# Fitting a helical minibinder to a charged face of sperm-specific class P protein 31

A protein surface rich in lysine, arginine and small polar side chains is already well served by water, and a binder has to repay the cost of stripping that water away. This site on sperm-specific class P protein 31, from *Caenorhabditis elegans*, posed that problem for a 93-residue minibinder. All structures were computed, and changes in binding were judged by how a predictive model scored them, with no laboratory measurement.

Target sequence: MINIDPPSGDYPASGGSSTHYIVSESESRLAFKVKSSNNESYRVRPVYGFVDAKGKAKLEVNRLAGPAKEDKLVIQYAEVPADETDPKAPFAAGAQQGEVVVKMVAS

Starting binder: SRELRRLFDIIYRAFEEMARAGNFTKSGFNEKMFEYDSEFERIIGDDEIIFELEDAVRDYVDMYEKGEISFDELMRRVRRAVERAYEKYLRRR

Backbone model:
């Protein structure tokens, strides 16, 4: 129901950043949560957010210096009412409509 | 409090699993935190506080792995980190 553009990230092991867009094909507004398999090396902004129906949301990824390796981000998403103000709410309740994986490679 | 105990129990369970797997390392801890992320979120609804807690505990795991602190000292530090994180969350709520 969502796609990530670009679909992967490549970074120097010494550090770097990338900008991605969460692109929604859903008829419903979505909340999203970004989790990383390596929180030591990666910081994302935002960690939680919304994407409008058929819209895009920006995701900024920063890699800190660290050993070369392959990691992933997982973007979980769930439908929310149009008037929802807290993007964490569905995840606190344990809701998840789906997820997308983004491969992150440092070399 | 009950929430404080639950936070501690998640980390302790992660440590038990890491020990059984022979992966008591920073990397093993990163994997467990990725696995248990939702459980932390249900107790502390503040991602900044969760990341700070995770960062602190990861440092202690690294120190333990390097032989710089004992397991008892690791657990004492983890307990204090959990307490600080929960107290910070209560103040912000």
């Amino acid at each position: 129901m969502i796609n990530i553009d670009p679909p992967s990230g490549d970074y120097p092991a010494s550090g770097g950043s990338s900008t991605h867009y969460i692109v929604s094909e859903s008829e419903s507004r979505l909340a999203f949560k970004v989790k990383s398999s390596n929180n030591e090396s990666y910081r994302v902004r935002p960690v939680y957010g919304f994407v409008d129906a058929k819209g895009k949301a920006k995701l900024e990824v920063n890699r800190l210096a660290g050993p070369a390796k392959e990691d992933k981000l997982v973007i979980q998403y769930a439908e929310v009412p149009a008037d929802e103000t807290d993007p964490k709410a569905p995840f606190a309740a344990g809701a998840q409509q789906g997820e997308v994986v983004v491969k992150m490679v440092a070399s | 409090s009950r929430e404080l105990r639950r936070l501690f129990d998640i980390i302790y369970r992660a440590f038990e699993e890491m020990a059984r797997a022979g992966n008591f390392t920073k990397s093993g801890f990163n994997e467990k935190m990725f696995e248990y992320d939702s459980e932390f979120e249900r107790i502390i609804g503040d991602d900044e506080i969760i990341f700070e807690l995770e960062d602190a505990v990861r440092d202690y795991v690294d120190m333990y792995e390097k032989g710089e602190i004992s397991f008892d000292e690791l657990m004492r530090r983890v307990r204090r980190a959990v307490e600080r994180a929960y107290e910070k969350y209560l103040r912000r709520r």

The binder initially engaged mainly through helices 2 and 3. Its Phe34 lay against target Lys35, Ser36, Ser37, Lys72 and Val74, with salt bridges spread across the rest of the interface. Each design was made from the best one so far, the incumbent, and compared with it.

## The contact helices and their connecting loop

D37Y+F51S, one substitution in each contact helix, was far less likely to bind, by the model. Binder Asp37 had formed a salt bridge with target Lys33, while binder Phe51 had rested on target Asn39 and Val47. The new complex could not be placed reliably, and this design alone could not apportion the blame.

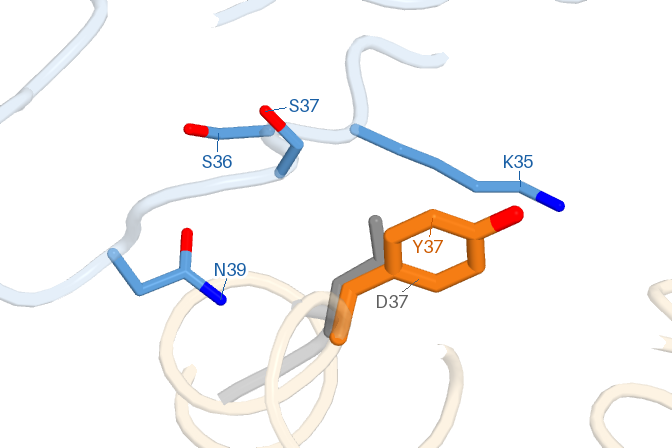
D37Y, with the old binder overlaid on the new pose, showing the old side chain in gray, the new in orange, and target Lys35, Ser36, Ser37 and Asn39 in blue. Dashes in these pictures mark polar contacts in a single prediction; the text goes by what most predictions agree on, which may be fewer bonds.

With G45D+I50L, predicted affinity increased, and this became the incumbent. In the connecting loop, Gly45 had hydrogen-bonded through its backbone to target Lys88; Asp45 made a salt bridge to that lysine instead. Position 50 in helix 3 had no persistent target contact either way, and binder Glu41 stopped leaning on target Tyr48. The new charge pair is a plausible explanation, although the substitutions were never separated.

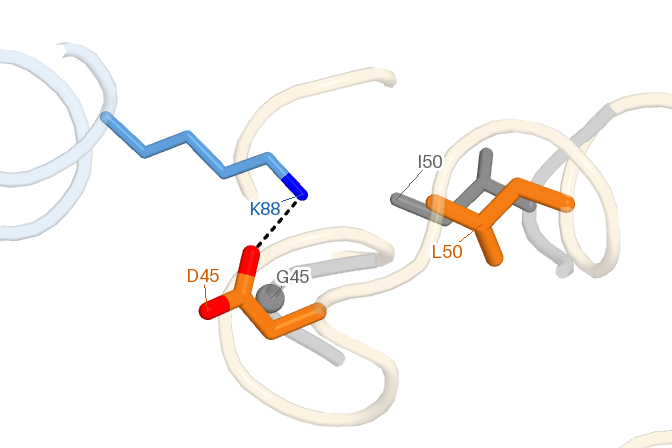
G45D+I50L, shown with target Lys88.

R58N, farther along helix 3, was predicted to diminish binding sharply. Binder Arg58 had lain against target Glu40, and with asparagine no dependable arrangement emerged. The shorter, neutral side chain may have lacked both the reach and the charge to suit that acidic neighbour.

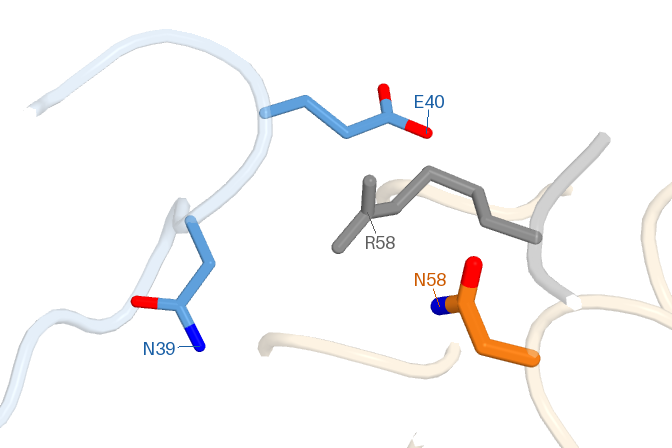
R58N, with target Asn39 and Glu40.

D37Y alone was far inferior by the score. In this incumbent, binder Asp37 bridged both target Lys33 and Lys35, whereas the tyrosine design had no trustworthy pose. A bulky, uncharged ring presumably served the two lysines poorly, and this substitution could have sufficed to sink the first design.

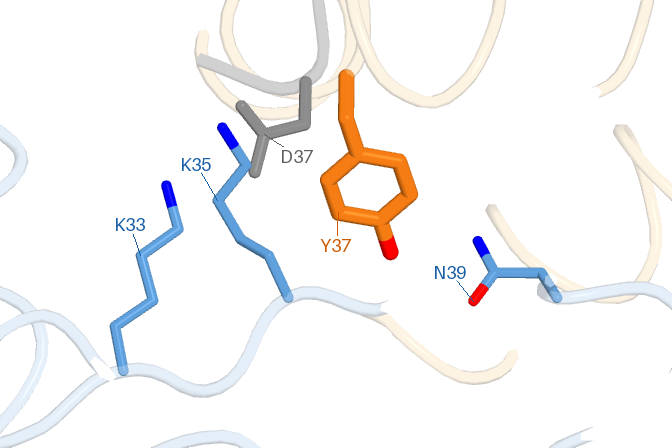
D37Y, with target Lys33, Lys35 and Asn39.

## Along helix 3

Predicted affinity decreased with D47F. Binder Asp47 had touched target Val47, and phenylalanine did too, but packing was lost elsewhere: binder Phe34, Asp37 and Phe51 no longer lay against target Val74, Lys35 and Asn39, respectively. Accommodating the large ring seems to have shifted the binder on its site.

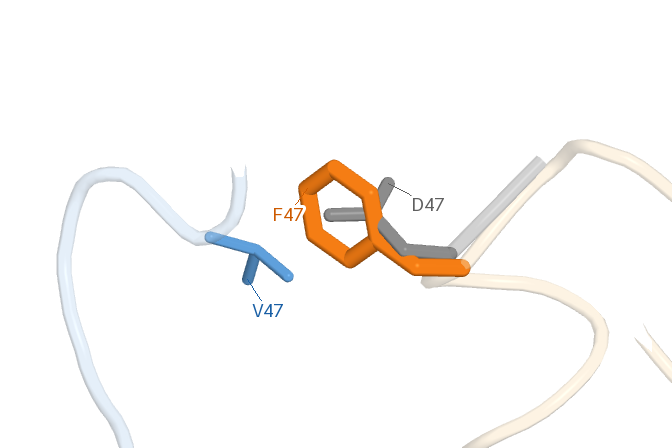
D47F, with target Val47.

F51Q was predicted to boost binding and was carried forward. Where the binder's phenylalanine had rested on target Asn39 and Val47, glutamine hydrogen-bonded to the backbone of that asparagine and lay alongside target Arg43. An amide probably suited this polar loop because it could satisfy a backbone group that a phenyl ring could only cover.

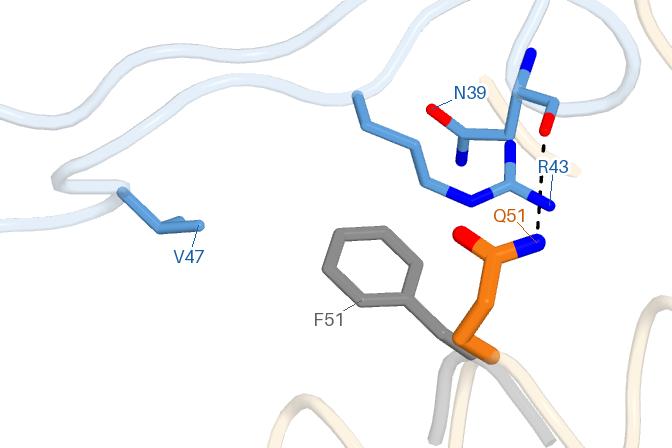
F51Q, with target Asn39, Arg43 and Val47.

One helical turn away, E54F made the design much less likely to bind, by the model. Binder Glu54 had both touched and hydrogen-bonded to target Asn39. Phenylalanine cannot supply that bond, a possible cause, though the new complex was too uncertain for its contacts to be read.

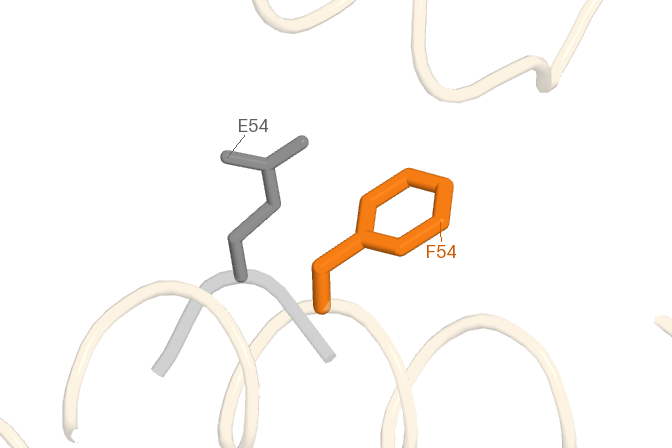
E54F, with the old binder overlaid on the new pose and no target residue near enough to draw.

## The target's lysine pair and asparagine loop

D37N left predicted affinity essentially unchanged, so the incumbent kept its aspartate. Binder Asn37 traded the salt bridges for a hydrogen bond to target Lys33 while staying against Lys35. Binder Phe34 lost its backbone hydrogen bond to target Lys35, and binder Gln51 its contact with target Arg43. Taken with the tyrosine result, this suggested that compact size and polarity mattered more here than charge itself.

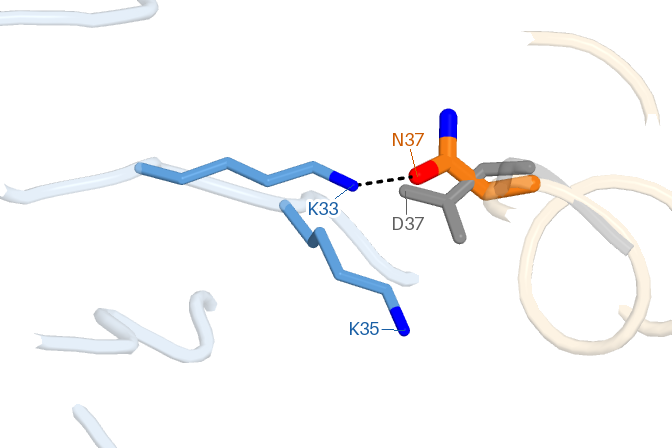
D37N, with target Lys33 and Lys35.

E54M brought a large decrease in predicted affinity. Methionine only grazed target Asn39, without glutamate's hydrogen bond. Binder Arg58 now touched and hydrogen-bonded to that asparagine, while at target Glu40, binder Lys26 gained packing and binder Asn30 lost a hydrogen bond. The new contacts evidently did not compensate, and both nonpolar replacements pointed to a need for hydrogen bonding from position 54.

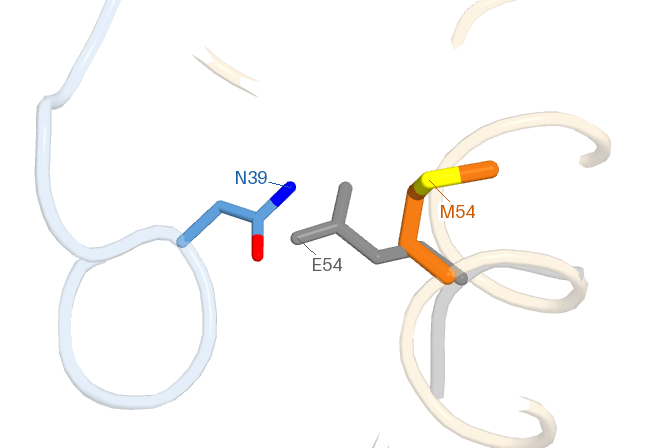
E54M, with target Asn39.

## The aromatic contact and the target's arginine

By the score, F34H+D47K was greatly inferior. The incumbent's Phe34 had covered the target patch around Lys35 and Val74, and its Asp47 had touched target Val47. No convincing complex remained. A smaller, more polar ring and an added positive charge facing a lysine-rich surface were both plausible liabilities, but neither was tested alone.

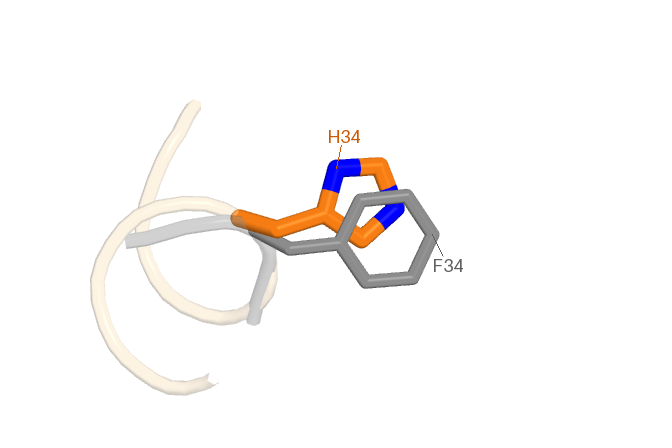
F34H, with the old binder superimposed on the new pose and no target residue within drawing range.

D55E, in helix 3, was predicted to diminish binding severely. Binder Asp55 had formed a salt bridge with target Arg43; glutamate kept the charge, yet the model found no reliable placement. The extra methylene may have spoiled the geometry, but the contacts did not explain so large an effect.

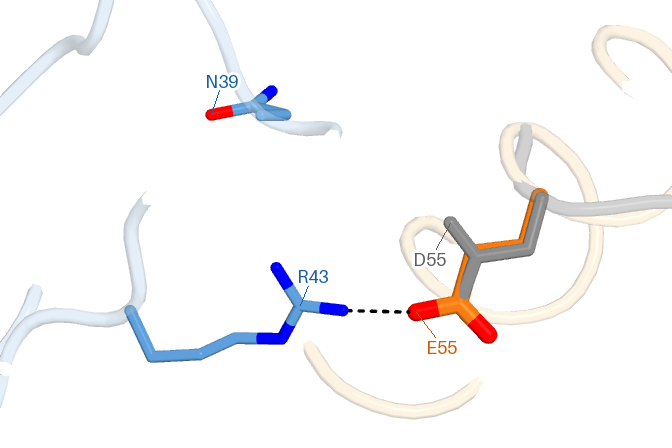
D55E, with target Asn39 and Arg43.

F34E left the design far less likely to bind, by the model, and its position on the target uncertain. Binder Phe34 had combined broad packing with a backbone hydrogen bond to target Lys35. Despite the nearby lysines, a carboxylate apparently could not replace a flat ring, which can lie against valine and the hydrocarbon stems of lysines.

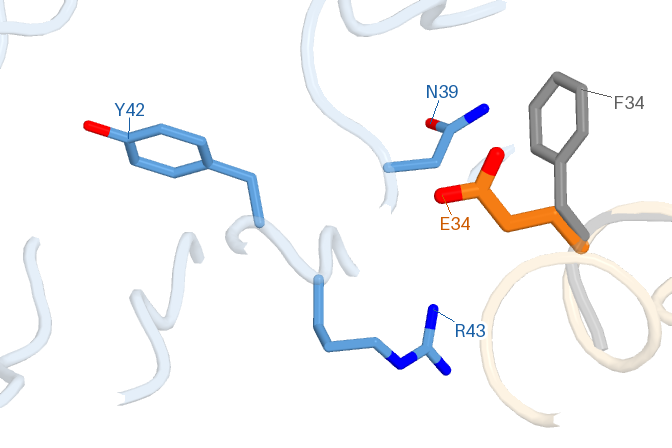
F34E, with the old binder overlaid on the new pose, beside target Asn39, Tyr42 and Arg43.

## Around target Val47 and Tyr48

D47P increased predicted affinity and joined the incumbent. Binder Asp47 had touched only target Val47; proline reached target Tyr48 as well, and binder Glu41 regained packing against target Lys33 and Tyr48. Proline is often comfortable near the start of a helix, and its compact ring may have supplied nonpolar contact without the disruption seen with phenylalanine.

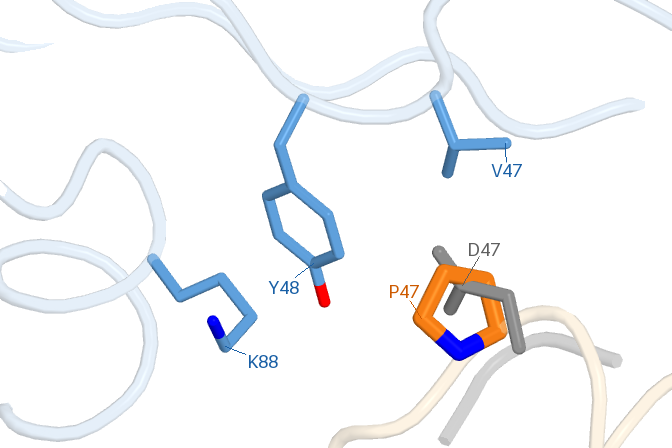
D47P, with target Val47, Tyr48 and Lys88.

E41Q+D55W was far inferior by the score. Binder Glu41, in helix 2, had made a salt bridge to target Lys33 and a hydrogen bond to target Tyr48, while binder Asp55 had paired with target Arg43. The new design had no well-defined binding mode. Either lost charge, or tryptophan's bulk, could have been responsible.

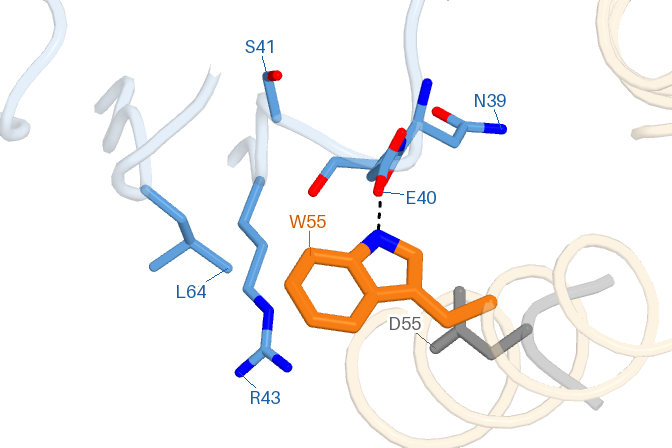
D55W, with target Asn39, Glu40, Ser41, Arg43 and Leu64.

## The interface as a whole

The best design carried G45D+D47P+I50L+F51Q. Its interface was confidently predicted, and it was far more likely to bind than the start, by the model.

Final binder: SRELRRLFDIIYRAFEEMARAGNFTKSGFNEKMFEYDSEFERIIDDPEILQELEDAVRDYVDMYEKGEISFDELMRRVRRAVERAYEKYLRRR

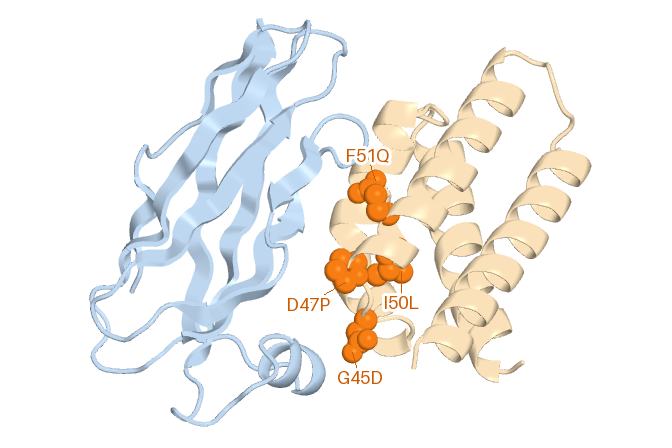
The final complex, with the target pale blue, the binder pale orange and the side chains changed from the start as orange spheres.

On binder helix 2, the predictions favored phenylalanine at 34 for broad packing, a compact polar residue at 37 (aspartate or asparagine) beside target Lys33 and Lys35, and retaining Glu41, though it was never changed alone. Binder Lys26 and Asn30 engaged target Glu40 but went untested. Around the connecting loop, they favored proline at 47 against target Val47 and Tyr48, and binder Asp45 together with Leu50, although that aspartate ended up resting against target Lys88 without a salt bridge.

Farther along helix 3, the modelled preference was polar: glutamine at 51 and glutamate at 54 for target Asn39, aspartate at 55 for target Arg43, and arginine at 58 beside target Glu40. The predictions argued against bulky aromatics at binder positions 37 and 47, nonpolar residues at 54, an acid at 34, a short neutral residue at 58, and even a slightly longer acid at 55.